The target is shikimate dehydrogenase from Flavobacteriales.

Target sequence: MIKLGLIGHPVGHSKSPHFFKTKLASIGKSDVEYKAFDVENIDEFEEIIKFEEGLIGLNVTIPHKQSVIDKLCYLDEEAKAIGAVNTIVKTENGWKGYNTDSFGFSKSLKPFIKGRHERAIVFGSGGASKAVVYSLAKLGIKTVVVSRTPSDGQIGYDELTSEAMAHYLLLVNCTPLGTYPKIEDCVDIPWEGVTENHLAVDLVYNPEETTFMKRSKSQGAKVMNGADMLRLQAERSLEIWLEYGL

Starting nanobody, numbered sequentially along its chain: EVQLVESGGGLVQPGGSLTLSCAASGFTISNKAMAWYRQAPGKKRELVAGITSDGSTKYMDSVKGRFTISRDNAKNSVYLQMNSLRAEDTAVYYCATTRRRFDDLDVAFSFWALWGQGTLVTVSS

Backbone model:
Amino acid sequence: MIKLGLIGHPVGHSKSPHFFKTKLASIGKSDVEYKAFDVENIDEFEEIIKFEEGLIGLNVTIPHKQSVIDKLCYLDEEAKAIGAVNTIVKTENGWKGYNTDSFGFSKSLKPFIKGRHERAIVFGSGGASKAVVYSLAKLGIKTVVVSRTPSDGQIGYDELTSEAMAHYLLLVNCTPLGTYPKIEDCVDIPWEGVTENHLAVDLVYNPEETTFMKRSKSQGAKVMNGADMLRLQAERSLEIWLEYGL
Amino acid sequence: EVQLVESGGGLVQPGGSLTLSCAASGFTISNKAMAWYRQAPGKKRELVAGITSDGSTKYMDSVKGRFTISRDNAKNSVYLQMNSLRAEDTAVYYCATTRRRFDDLDVAFSFWALWGQGTLVTVSS
């Protein structure tokens, strides 16, 4: 039996098992299993790939997207540049890492990007943020990352002004703020600086309209959530697995 | 106390030269982007020159070839050498720094965290 899976901690509420069961059935591969592996310690990855018979592919989610890299035989060039992996496939030469979040983000964003979106603010500094920053750089969009504990090259929330907002017309929330069940949570930014020229992107997909999106929209901005990105990144993972003999 | 102090301004004739200095105290500039801005009466403050911690520079078009920004991390200072001065260079000149390291001045220009009080340059016959 051919197997796929998800590793992360926690994974009990992931939508990936349901998504892939449905998607695999729709392409005539109902005999492929997709399992969630709740993995607190990334060292358990080695046991999973050794003892799960028929396993040929995995997704990786929080908190292991970066730490899994040291367990892989090699990386796709894009995943290497991003510094995070969300998709793994078995090859003749060992286990290979990919990042499909960058593909999903780019493709979901393209219909909404205009020439004025030359600069972006990215909220959050985790693995999703790394994929977003990489994608924006490839589009020629200069970025600044905002976090609560900024490192060099990043800024804190107290450094963001309404004047700066006028120069950064693309806003991307890569934090979990506003995801169910704490739907009222939101980044703390100078909202008076948001205008109809802004595009506000929330990687959160549940709820469909986050507080970040509502506040952005009330200032006239266009908004989008993470639902298309979520679907597109998963579809790209499936394409990769199919290329390797799924 | 954390501050930037400009000096070296004054009255100079057209075609003359002047060196502005900006000394930082209470922090080190070695990993920070630095800039000179100027503000003429009735005009908005405008970027004159910027320099990253690794020495990359940018200049406004009207000063290219005449002005040179430099830094001396050992003296905790940044300088603006102004040559071939013109009447339109008359302004109060301000020094600015970022709070954090930036390697791209196009990004840094929105995040100047600390400003000096300024030094007046008057170019007049």

None of these binders was made or assayed, so every structure and binding effect below is a prediction.

## Variant 1: R101N/D104F

When R101N/D104F is modeled, the complex is strongly destabilized relative to the starting design, our first reference. In the binder's CDR3 loop, R101 lies against target D152 and shares a backbone hydrogen bond with target G153, while D104 forms a salt bridge with target K142. Phenylalanine cannot keep that bridge, but the variant has no reliable pose and either mutation could be responsible. Both are discarded.

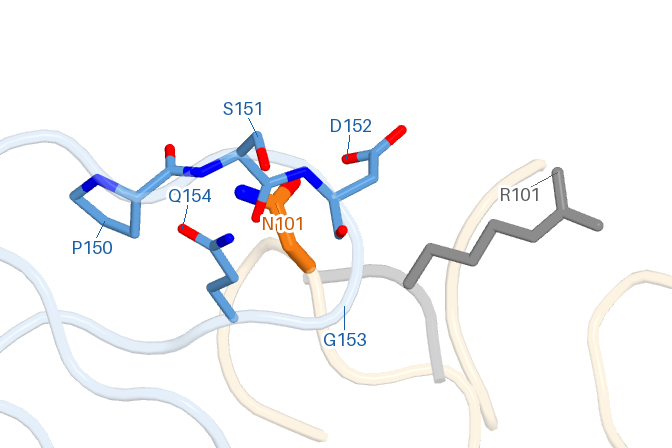
R101N overlaid on the earlier pose near target D152 and G153, with the old side chain gray, the new one orange and target residues blue. Each close-up shows one of several predicted models, with close polar atoms joined by dashes; the description keeps to bonds found in a majority of the models.

## Variant 2: F102I

The F102I variant is predicted to perform better than the reference. Both side chains touch target I155, so an aromatic ring seems unnecessary here. Elsewhere, binder D104 and D106 gain salt bridges with target R119, while binder R101 loses its contacts and D104 stops resting against target K142. The smaller, branched side chain may let the loop settle into better charge pairing. This variant becomes the reference.

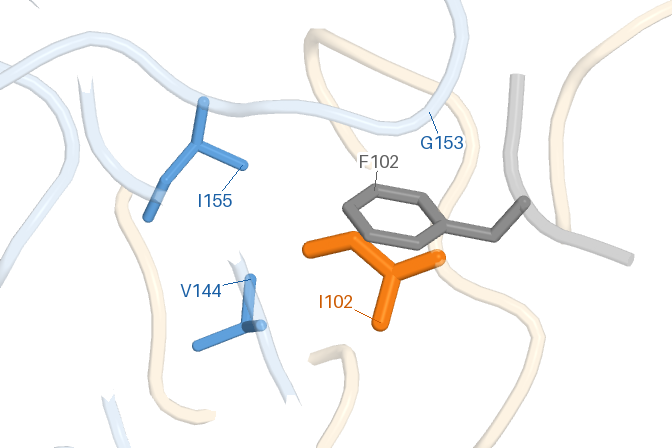
F102I beside target V144, G153 and I155.

## Variant 3: R100D/I102L/F111Y

Under R100D/I102L/F111Y, interaction with the target is expected to be heavily disfavored. In the reference, binder R100 pairs with target E159, binder I102 touches target I155, and binder F111 sits among target V144, I155, L160, A164 and Y168. No dependable pose emerges for the variant. Aspartate would face a like charge and tyrosine would bring a hydroxyl into a greasy patch, either of which could hurt. The reference stands.

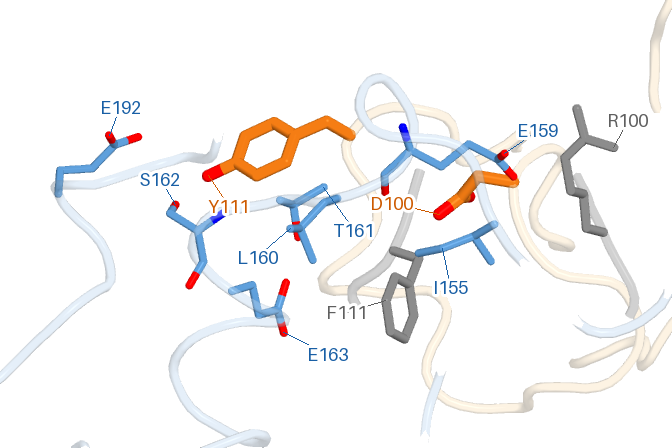
F111Y and R100D overlaid on the earlier pose, near target I155, E159 and L160.

## Variant 4: R99K/V107W/S110K

Introduced into the reference, R99K/V107W/S110K produces a large predicted loss in binding. Beforehand, binder R99 bridges to target D158, binder V107 meets target R119, H167 and Y168, and binder S110 lies against target E163 and A164. The larger side chains at 107 and 110 may crowd this surface, though the variant cannot be placed well enough to tell. None of the mutations is kept.

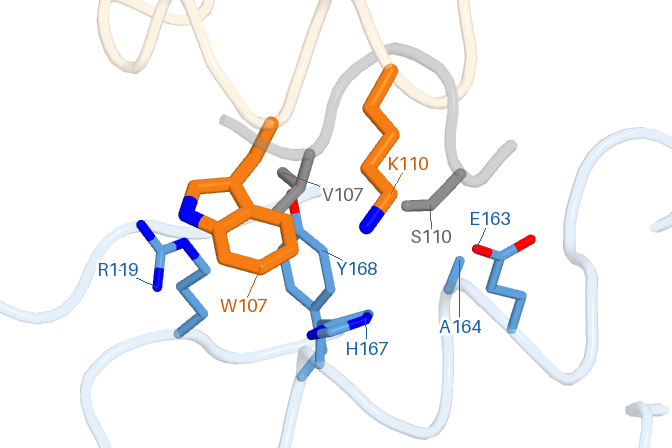
V107W and S110K with target R119, E163, A164, H167 and Y168.

## Variant 5: L105M/V107I/S110R

Once L105M/V107I/S110R is made, the binder is predicted to grip the target more tightly than the reference does. Binder I107 now rests on target V144, while R110 takes over the contacts with target R119, H167 and Y168 and hydrogen-bonds to H167. Binder position 105 makes no lasting contact before or after.

Binder R100 also gains a hydrogen bond to the backbone of target Q154, although binder I102 leaves target I155 and binder D104 loses its bridge to target R119. Arginine's reach at 110 may outweigh the like charge of nearby R119, but the gain belongs to the mutations together. All are carried into the new reference.

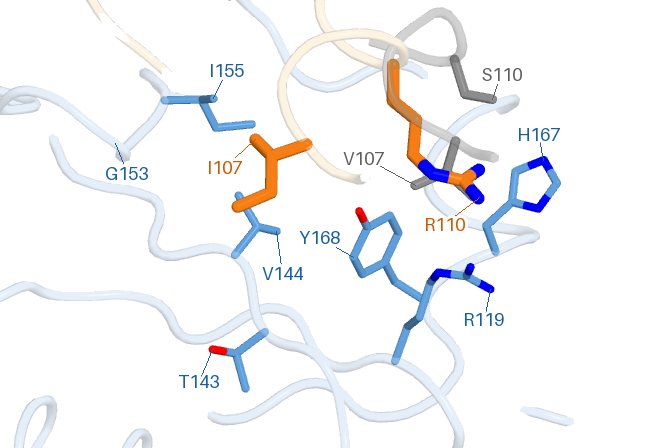
S110R and V107I with target R119, V144, H167 and Y168.

## Variant 6: I102E/F111W

Modeling I102E/F111W greatly destabilizes the complex, leaving no trustworthy pose. In the reference, binder I102 touches target G153, and binder F111 fits against target V144, I155, A164 and Y168. Tryptophan may be too bulky for that patch, or glutamate may be unwelcome near an already acidic stretch of the target. Both are dropped.

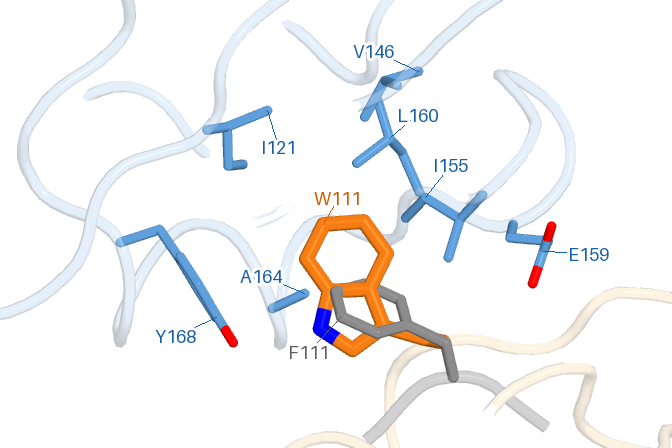
F111W among target I155, L160, A164 and Y168.

## Variant 7: D106E/R110M

Against the target, D106E/R110M is computed to perform far worse than the reference. Binder D106 ordinarily bridges to target R119 and touches target K142. Glutamate keeps that charge but moves it outward, while methionine at 110 gives up arginine's hydrogen bond to target H167. With no convincing pose, these remain possible causes, and the reference is unchanged.

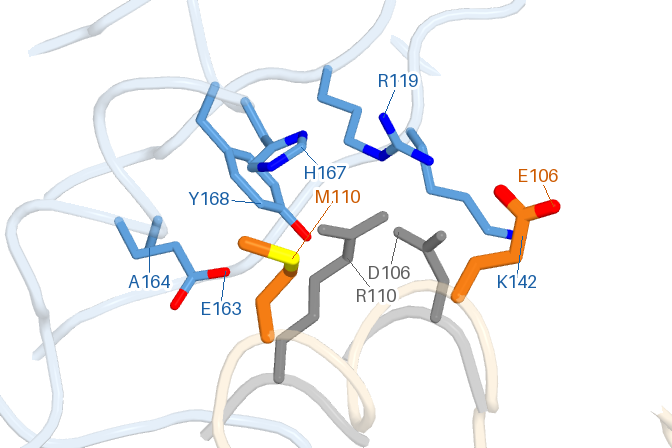
R110M and D106E near target R119, K142, H167 and Y168.

## Variant 8: R110K

With R110K, binding is predicted to be strongly disfavored. Where arginine lies against target R119, H167 and Y168, lysine only grazes H167, and binder I102 also loses touch with target G153. Since the charge is preserved, this single mutation suggests that arginine's length and flat, hydrogen-bonding guanidinium group are what matter. R110 stays.

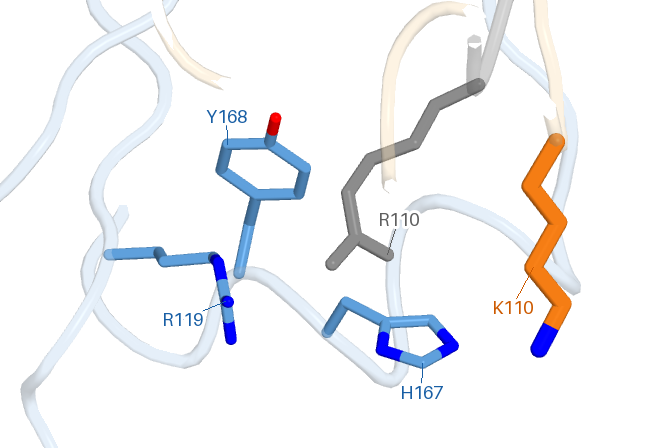
R110K beside target R119, H167 and Y168.

## Variant 9: R100L

Placed in the reference, R100L causes a large loss in predicted binding. Arginine touches target P150 and D152, hydrogen-bonds to the Q154 backbone and pairs with E159. Leucine instead settles on target V144 and I155, and the binder shifts. Despite some new contacts, binder R99 loses its bridge to target D158. Hydrophobic contact apparently cannot replace the polar links that position this loop, so R100 is retained.

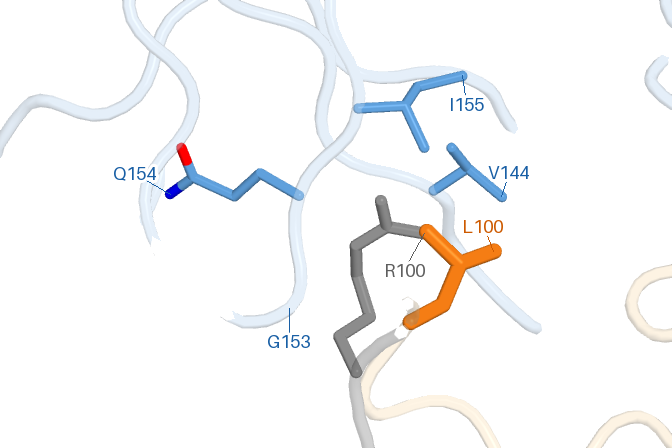
R100L near target V144, Q154 and I155, with the old binder overlaid on the new pose.

## Variant 10: R100N/F111E

With R100N/F111E in place, the binder is expected to hold the target far more loosely than the reference does. No reliable pose is found. Asparagine cannot reproduce R100's salt bridge with target E159, and glutamate at 111 would put a charge against nonpolar target V144 and I155. Either could explain the loss, and neither is kept.

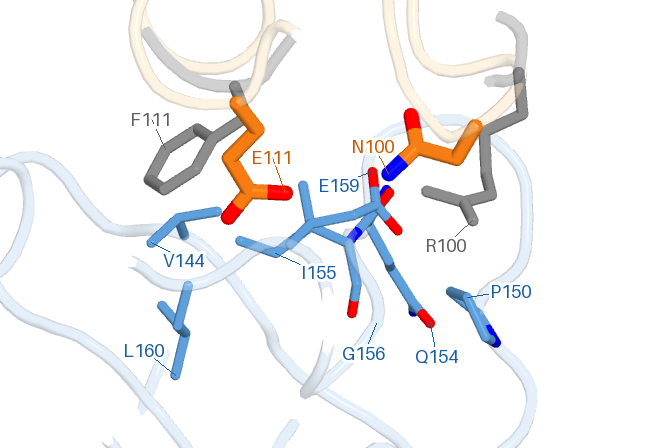
F111E and R100N overlaid on the earlier pose, near target V144, P150, I155 and E159.

## Variant 11: I107V/F111Y

When I107V/F111Y is modeled, the complex is severely destabilized and its arrangement becomes uncertain. Valine shortens the side chain that meets target V144, and tyrosine adds a hydroxyl to the ring lying on the target's hydrophobic patch. Earlier references tolerate V107, which points suspicion toward F111Y, but they lack R110, so the comparison is imperfect. The reference holds.

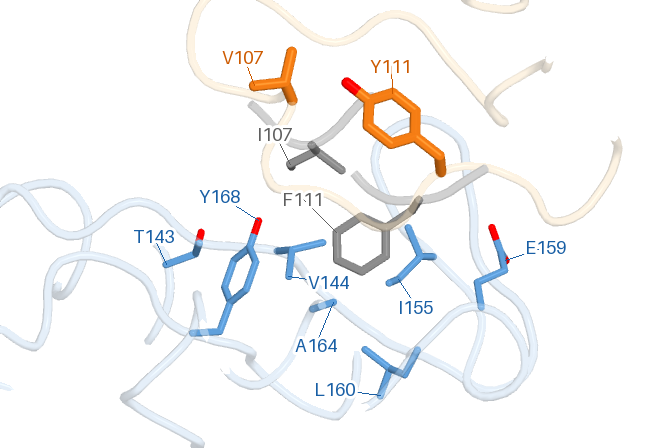
F111Y and I107V overlaid on the earlier pose, near target V144, I155, A164 and Y168.

## Variant 12: D106W

The D106W variant fares far worse than the reference in the prediction, with no well-defined pose. Aspartate offers a small negative group beside target R119 and K142, both positive. Tryptophan removes the salt bridge to R119 and adds considerable bulk, and both effects may contribute. D106 is retained.

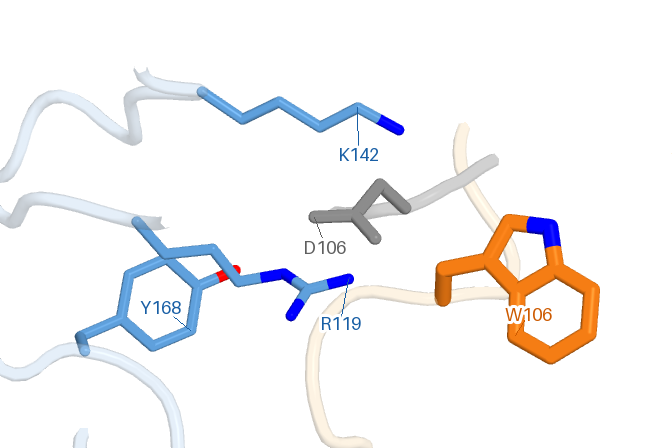
D106W overlaid on the earlier pose, beside target R119, K142 and Y168.

## Variant 13: R99S/D106N/F111S

Under R99S/D106N/F111S, the interaction is predicted to be sharply disfavored. The mutations remove the charges that pair binder R99 with target D158 and E159 and binder D106 with target R119, along with the ring covering the hydrophobic patch. Losing these together plausibly explains why no clear pose remains, though their shares cannot be separated. All are discarded.

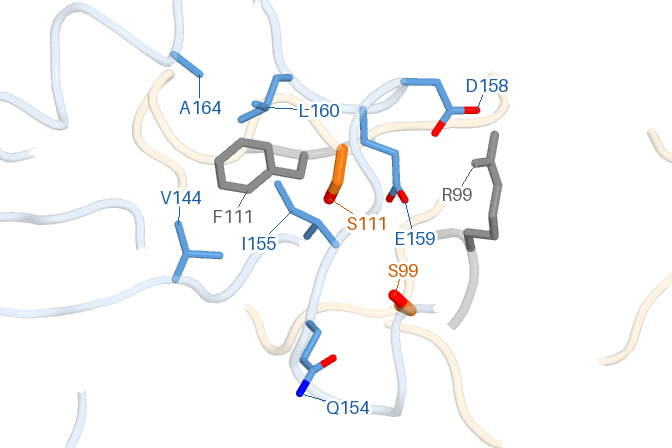
F111S and R99S overlaid on the earlier pose, near target V144, I155, D158 and E159.

## Variant 14: T98N/W112P

Introduced into the reference, T98N/W112P produces a predicted gain in binding. Neither position touches the target consistently, before or after, so direct contacts do not explain it. Nearby, binder R100 gains contact with target S151, binder R101 a backbone hydrogen bond to target D152, and binder A113 contact with target E159, while binder D106 leaves target K142. Proline restricts the backbone and might help shape the loop, but neither mutation is tested alone. Both are kept.

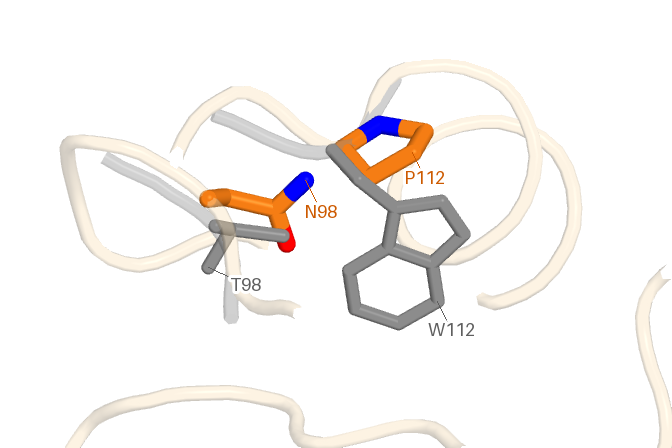
T98N and W112P, with no target residue close enough to be drawn.

## What the target favors

The best design overall is variant 14, which carries T98N/F102I/L105M/V107I/S110R/W112P and is predicted to bind far better than the start.

Final sequence: EVQLVESGGGLVQPGGSLTLSCAASGFTISNKAMAWYRQAPGKKRELVAGITSDGSTKYMDSVKGRFTISRDNAKNSVYLQMNSLRAEDTAVYYCATNRRRIDDMDIAFRFPALWGQGTLVTVSS

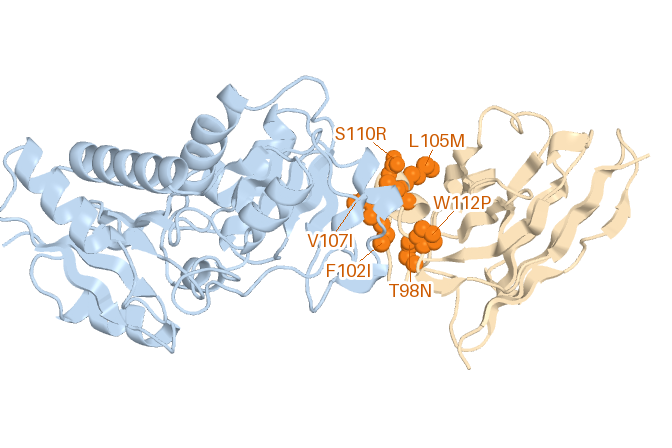
The final complex, with the target pale blue, the binder pale orange and side chains that differ from the start as orange spheres.

The predictions favor a CDR3 loop with a hydrophobic center flanked by matched charges. At the center, binder F111 covers target V144, I155, L160, A164 and Y168, with binder I107 also on V144 and binder I102, preferred over phenylalanine, on target G153. On one flank, binder R99 and R100 engage the target's acidic D158 and E159 patch, while R100 and R101 hydrogen-bond to the target loop from D152 to Q154. On the other, binder D106 pairs with target R119, and binder R110 lies along target H167 and Y168.

The clearest things to avoid are leucine at 100, tryptophan at 106 and even the conservative lysine at 110, each strongly disfavored alone. Every variant that replaces R99 or F111 also fares badly, though always alongside other mutations, so keeping both is prudent. Positions without steady contact, such as 98 and 112, remain worth varying, since predicted binding can improve without a new side chain touching the target.